Researcher: The target is a sulfurtransferase from Gammaproteobacteria, and the site is a mostly helical surface with adjoining loops. The binder is a nanobody, with both chains numbered sequentially rather than by an antibody scheme.

Target sequence: MPDTLLTNIETDKDGFLKNLSDWSATAASDLAASEKVVLTDAHWEMIYLLQNFYREFQISPSMRALVKYTALKLGKDKGNSIYLLELFPPSPARVASKIAGLPRPANCL

Starting nanobody: QLQLVESGGGLVQAGGSMRLSCAASRNIRYDRMGWHRQAPGKQRELVAKIIVTITDYADSVKGRFTISRDNTKNTVYLQMNSLKVEDTAVYYCAADPGIFRPAYWGQGTQVTVSS

Modelled complex:
């Protein structure tokens, strides 16, 4: 039985990681639990998609950007607000960015 | 922290099949795992990737290559069918634990397809 628990996760007052390098699959599950989200394969696909967005643009996506990027990369079946809201209620861009270990989106659009 | 060891490469005739294996030193269920290849004088390119059960392939290998995972052995496979001379390359296994940490790479295994 391990003496250490899960990863040492420090978050700011809004629940976002203070140190983005602390992110791991275990951390993602903990962050998701704090948002009452249980991660499925569909969630993991989106988590890594958001991380790719951040790698490319160096900013967390707005909701509009997330919809467009998802449609571009994964198709319109998934690149829409209904799909994203089902996965990451109540605010997909904010919730998904938190779980993916990204900074809070600067703009809610 | 994570070691990846590829195996299964070698010489094969065009039209033949080969299966590559990538053994990981820890559980990799939620890591983005992938196979890349680098032909002489060319840039390394993505061949296939798997996230849990979701797979994706380069257009040049769709329908011929299959990536899969055995969670009980912490091993990722690349089944390569209908091999072509242009598939000749060093094949590398990669694990991406997230964008804020560097990817882990294996040492590579040579695949040579002869006509």
């Amino acid at each position: 039985m391990p003496d250490t628990l899960l990863t040492n996760i420090e978050t700011d007052k809004d629940g976002f990681l203070k140190n983005l390098s602390d992110w791991s699959a275990t951390a993602a599950s903990d962050l998701a639990a704090s948002e009452k989200v249980v991660l499925t394969d569909a969630h993991w696909e989106m988590i890594y998609l958001l991380q790719n967005f951040y790698r490319e643009f160096q900013i967390s996506p707005s909701m509009r950007a997330l919809v467009k990027y998802t449609a571009l990369k994964l198709g319109k079946d998934k690149g829409n607000s209904i799909y994203l809201l089902e996965l990451f209620p109540p605010s997909p861009a904010r919730v998904a960015s938190k779980i993916a270990g990204l900074p809070r989106p600067a703009n809610c659009l | 922290q994570l070691q990846l060891v590829e195996s299964g490469g070698g010489l094969v005739q065009a039209g033949g099949s080969m299966r590559l294996s990538c053994a990981a030193s820890r559980n990799i269920r939620y890591d983005r795992m992938g196979w890349h290849r680098q032909a002489p004088g060319k840039q390394r390119e993505l061949v296939a990737k798997i996230i849990v059960t979701i797979t994706d392939y380069a257009d040049s290998v769709k329908g011929r290559f299959t990536i899969s995972r055995d969670n009980t052995k912490n091993t990722v496979y690349l089944q390569m069918n209908s091999l072509k001379v242009e598939d000749t390359a060093v094949y590398y296994c990669a694990a991406d634990p997230g964008i804020f940490r560097p990817a882990y790479w294996g040492q590579g295994t040579q695949v040579t397809v002869s006509s």

How do the two meet?

Modeller: Nothing here is measured; the structures and the effects of the mutations are all computed predictions. The binder's CDR1 and CDR2 loops face the target's acidic D41 and E45 and aromatic W44 and Y48. CDR3 lies against target L20, S21, Q51, Y54 and R55. Each mutant is compared with the template, the best nanobody so far.

Researcher: What does G98I do in CDR3?

Modeller: The glycine only grazes target W23 and Q51. With isoleucine, predicted affinity decreases, so the template stays. The mutant has no reliable pose to inspect, but a branched side chain may crowd the loop or restrict its backbone.

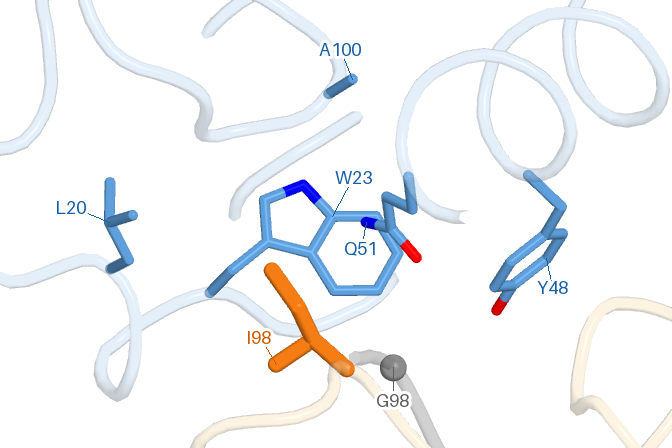
G98I near target W23, Y48 and Q51, with the old side chain gray, the new one orange and target residues blue. Here and below, any dashes link polar atoms that lie close in one sampled model; a bond that most other predictions lack is treated as absent in the text.

Researcher: What about I51W with I99Y?

Modeller: Binder I51 rests on target Y48, while I99 lies against target Q51, Y54 and R55 and makes a backbone hydrogen bond to Q51. The pair brings a large predicted loss and is dropped. Its placement is uncertain, and either ring, or both, might be too bulky.

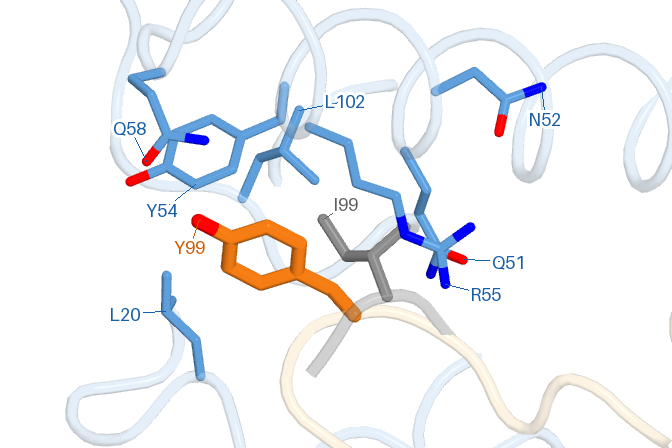
I99Y beside target Q51, Y54 and R55.

Researcher: And V52N in CDR2?

Modeller: The valine sits against target D41. This mutant ranks lower, so valine stays. Asparagine could in principle donate a hydrogen bond to that acid, but without a dependable pose the result goes unexplained.

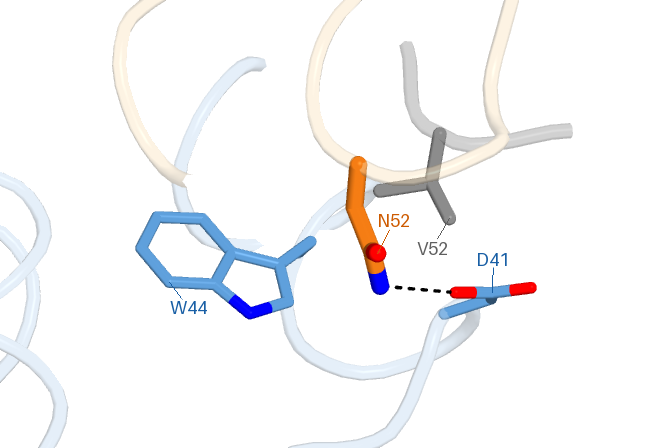
V52N with target D41 and W44.

Researcher: How does R32P with R101K fare?

Modeller: In CDR1, R32 contacts target Y48 and hydrogen-bonds to target N52, but lies near the target's like-charged R55. In CDR3, R101 skims target S21 through S24. Predicted affinity increases, and this becomes the template. Proline keeps the Y48 contact, and lysine hydrogen-bonds to the backbone of target W23. Reduced repulsion and the new bond may both help, though their effects cannot be separated.

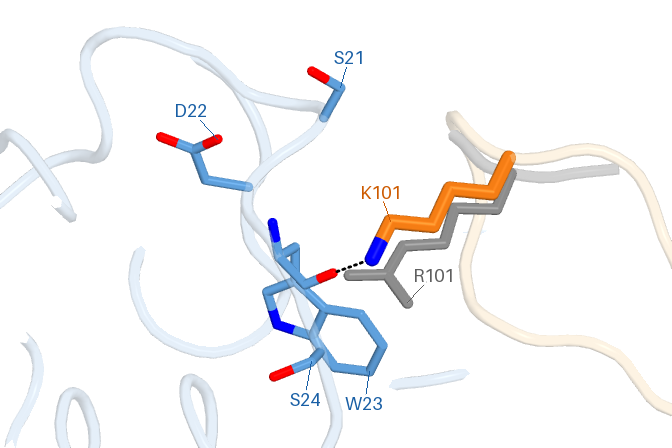
R101K beside target S21, D22, W23 and S24.

Researcher: What happens with I51H?

Modeller: The isoleucine now touches both W44 and Y48 on the target. Histidine is predicted to be deleterious and is not kept. It retains only Y48, suggesting that a polar ring fits this aromatic patch less well. Meanwhile, target D41 gains a salt bridge from binder R29 and loses a hydrogen bond from binder T53.

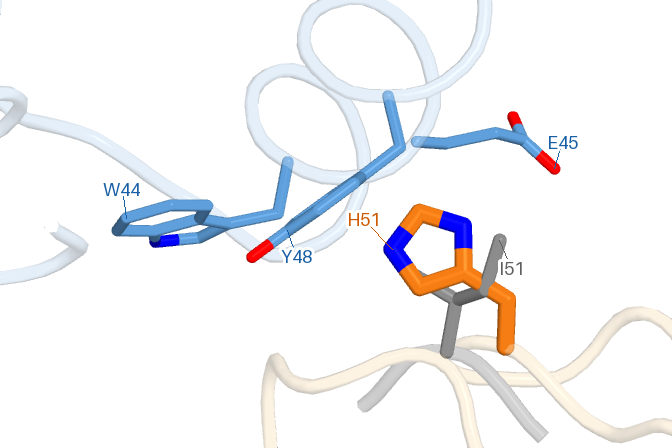
I51H near target W44, E45 and Y48.

Researcher: And P97L in CDR3?

Modeller: The proline has only marginal contact with target W23. The modelled interface improves, and leucine joins the template, although it hardly reaches W23 either. Target D41 again trades binder T53 for R29, but that also happens in the lower-ranked I51H, so the contacts do not explain the gain. Removing proline may let the loop settle differently.

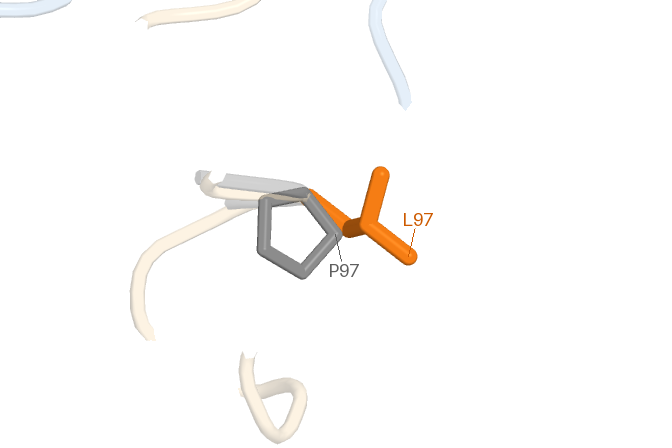
P97L, with no target residue close enough to be drawn.

Researcher: What does Y30H do in CDR1?

Modeller: The tyrosine lies against target D41 and W44, with a hydrogen bond to D41 and a backbone hydrogen bond to target Y48. Histidine ranks higher and is carried forward. It touches and hydrogen-bonds to both D41 and W44, without the Y48 bond, while binder T53 gains packing and a backbone hydrogen bond with target E45. The smaller ring, able to donate and accept hydrogen bonds, plausibly suits an acid beside an indole.

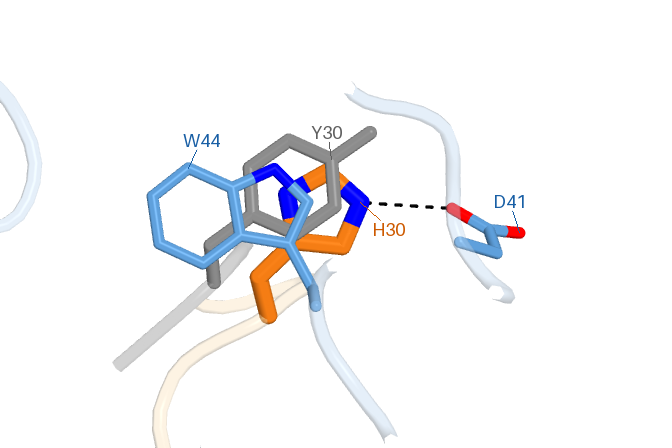
Y30H with target D41 and W44.

Researcher: What about H30G, P32H and F100G together?

Modeller: H30 holds target D41 and W44, P32 meets target Y48, and F100 covers target L20, S21 and Y54. Predicted affinity decreases sharply, leaving the template unchanged. No trustworthy pose emerges. Losing the hydrogen bonds of H30 is a possible cause, but no single mutation can be blamed.

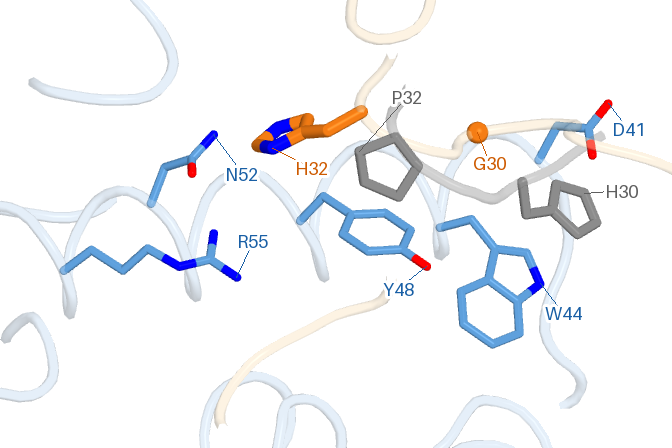
H30G and P32H near target D41, W44 and Y48.

Researcher: And H30Y, I99F and F100H?

Modeller: H30 and F100 start with those same partners, and I99 lies along target Q51, Y54 and R55. The mutant ranks far lower and is set aside. Y30 keeps packing on W44 but lacks histidine's bonds to D41 and W44, H100 misses Y54, and binder T53 loses its bonds to target E45. F99 reaches further, to target L20, G101 and L102, yet that wider contact apparently cannot offset the other changes.

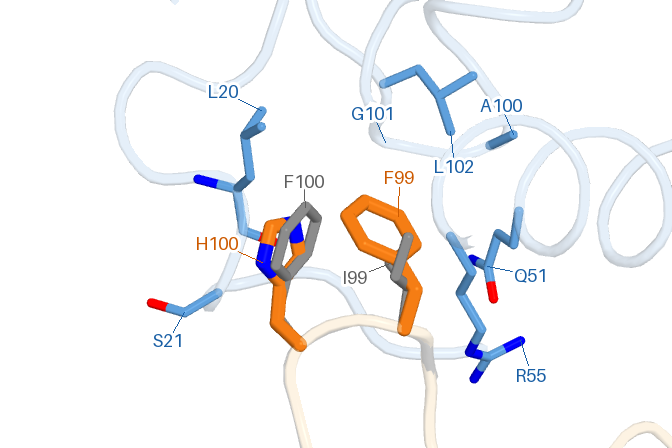
I99F and F100H among target L20, S21, Q51, R55 and L102.

Researcher: How about D31E, V52G and F100G?

Modeller: D31 just brushes target Y48, V52 now presses on target D41, W44 and E45, and F100 still covers target L20, S21 and Y54. The result is a predicted gain, and all three enter the template. E31 remains peripheral, and both glycines make little contact. Elsewhere, binder K49 and I51 reach target N52, and binder I54 shifts from target E45 to L49. H30 loses its bond to target W44, and I99 its packing on target R55. Removing bulk may let the nanobody reseat, though no one mutation earns the credit.

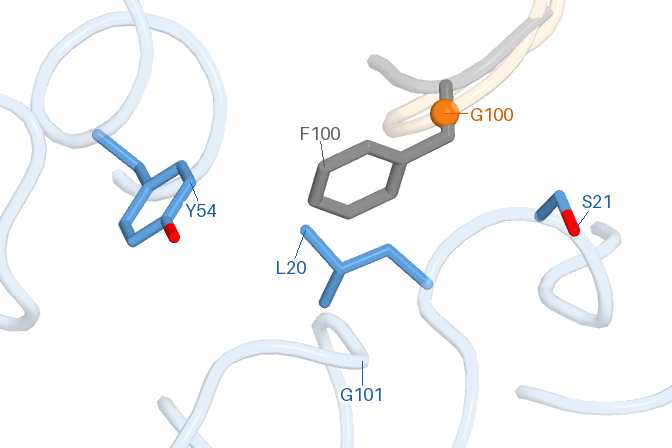
F100G near target L20, S21 and Y54.

Researcher: What does G98Y do?

Modeller: The glycine now makes a backbone hydrogen bond to target R55. Tyrosine is predicted to be strongly deleterious, so glycine remains. As with isoleucine, the pose is unresolved, and the position may have little room or need glycine's backbone freedom.

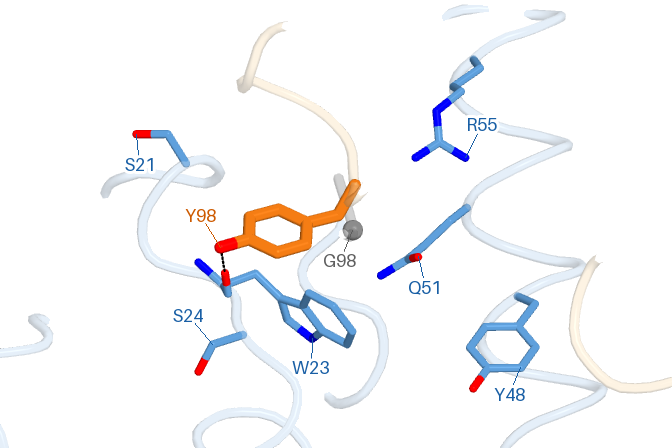
G98Y among target W23, Y48, Q51 and R55.

Researcher: And E31F with T53K?

Modeller: E31 scarcely meets target Y48, whereas T53 nestles against target E45 with side-chain and backbone hydrogen bonds. The modelled interface deteriorates, and neither is kept. F31 stays peripheral, and K53 retains only the backbone bond, forming no salt bridge despite the opposite charge. Binder H30 regains its bond to target W44 but loses packing on target D41. Threonine's short hydroxyl-bearing side chain may fit E45 better, although F31 could contribute.

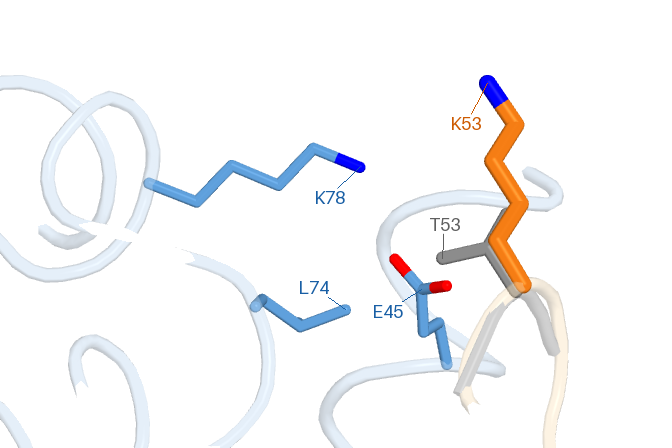
T53K with target E45, L74 and K78.

Researcher: What about D96M in CDR3?

Modeller: The aspartate forms a salt bridge with target R55. Predicted affinity decreases, and the template holds. Methionine lies against R55, as does binder I99, but the charge pair is gone, along with binder K101's bond to the backbone of target S21. Nonpolar contact seems a poor substitute for an acid beside this arginine.

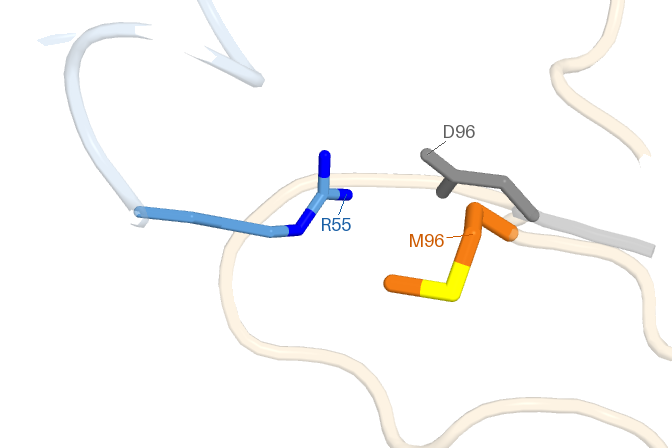
D96M beside target R55.

Researcher: How do I51L and I99L fare together?

Modeller: I51 contacts target Y48 and N52, and I99 now sits among target L20, W23, Q51, Y54 and L102. The mutant ranks lower, so both isoleucines stay. L51 trades N52 for target W44, while L99 loses W23 and L102. Binder R29 and H30 also let go of target D41. Since leucine is similarly sized and hydrophobic, branching probably matters at one or both positions.

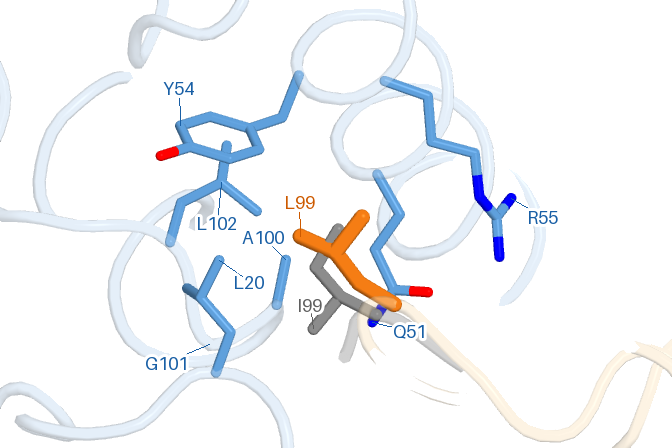
I99L among target L20, Q51, Y54 and L102.

Researcher: What about R29K, E31L and G98L?

Modeller: R29 pairs with target D41, E31 grazes target Y48, and G98 has its backbone bond to target R55. There is a large predicted loss, and none is retained. The mutant cannot be placed reliably. The result fits the other replacements of G98, but the CDR1 mutations may share responsibility.

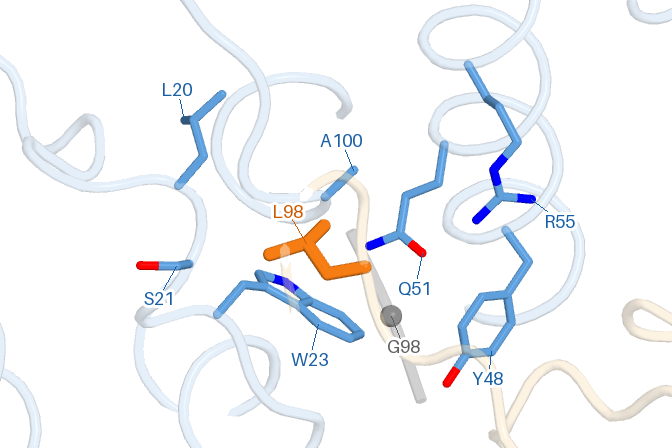
G98L near target W23, Y48, Q51 and R55.

Researcher: And G52A, L97F and G98P?

Modeller: G52 and L97 lightly touch target E45 and W23 respectively, and G98 bonds to target R55. The modelled interface deteriorates markedly, so the template stands. F97 and P98 both make backbone bonds to R55, and proline also contacts target Q51 and N52. However, binder R29 and H30 lose their hold on target D41. A reshaped CDR3 or the added methyl in CDR2 may displace CDR1.

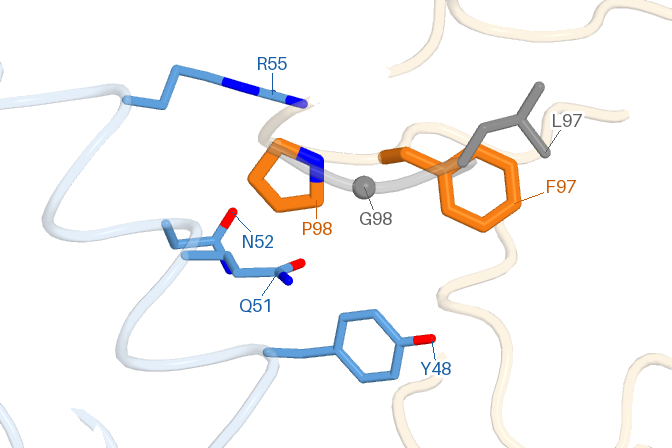
G98P and L97F near target Y48, Q51, N52 and R55, with the old binder laid onto the new pose.

Researcher: What happens with H30Y, G52V and G100F, which restore starting residues?

Modeller: H30 bonds to target D41 and rests on D41 and W44, while the glycines hardly reach the target. Predicted affinity decreases steeply, and the reversions are dropped. V52 and F100 recover their earlier packing, but Y30 keeps only W44. Binder K49 and I51 leave target N52, and T53 loses its backbone bond to target E45. Together, the larger residues seem to hinder the template's seating.

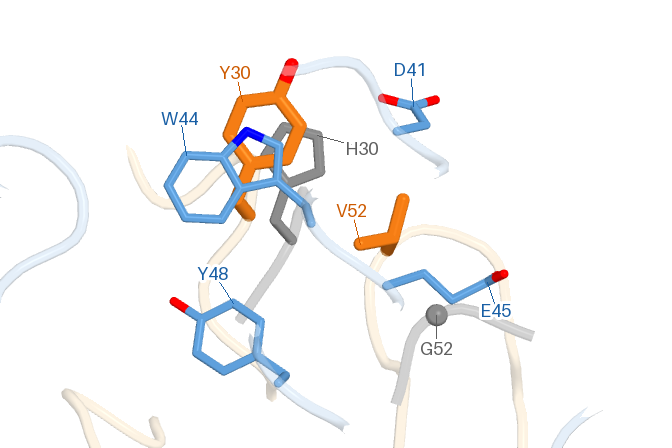
H30Y and G52V with target D41, W44, E45 and Y48.

Researcher: Which design ranks highest overall?

Modeller: The template carrying Y30H, D31E, R32P, V52G, P97L, F100G and R101K. It ranks far higher than the start, and its interface is confidently predicted.

Its sequence: QLQLVESGGGLVQAGGSMRLSCAASRNIRHEPMGWHRQAPGKQRELVAKIIGTITDYADSVKGRFTISRDNTKNTVYLQMNSLKVEDTAVYYCAADLGIGKPAYWGQGTQVTVSS

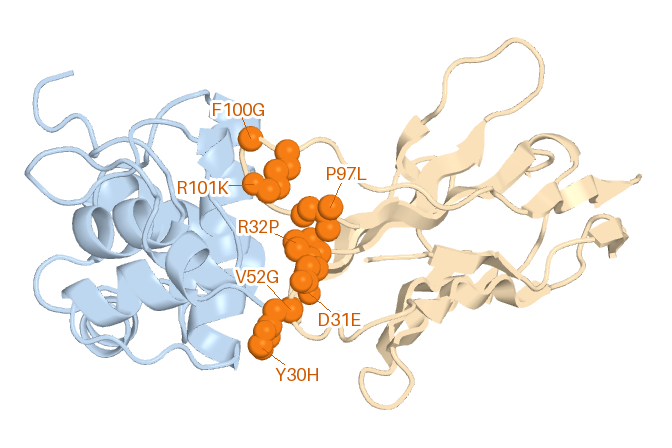
The whole final complex, with the target pale blue, the binder pale orange and side chains that differ from the start as orange spheres.

Researcher: What does this target want from a binder?

Modeller: The predictions favor matched polar partners across the site: binder R29 and H30 for target D41, the hydroxyl of T53 for target E45, K49 for target N52, and the acid D96 for target R55. Binder K101 adds hydrogen bonds to the target backbone at S21 and W23.

They also favor compact nonpolar side chains, with binder P32 and I51 on target Y48, I54 against target L49, K73 and L74, and I99 among target L20, W23, Y54 and L102. Glycine is preferred at binder position 98, while the glycines at 52 and 100 have support only in combination with other mutations.

The predictions argue against bulk at binder position 98, removing the acid at 96, or exchanging the isoleucines at 51 and 99 for rings or leucine, although 99 never changes alone. A positive charge near target R55 is probably also worth avoiding. Extra packing in one loop tends not to pay when it costs polar contacts in another.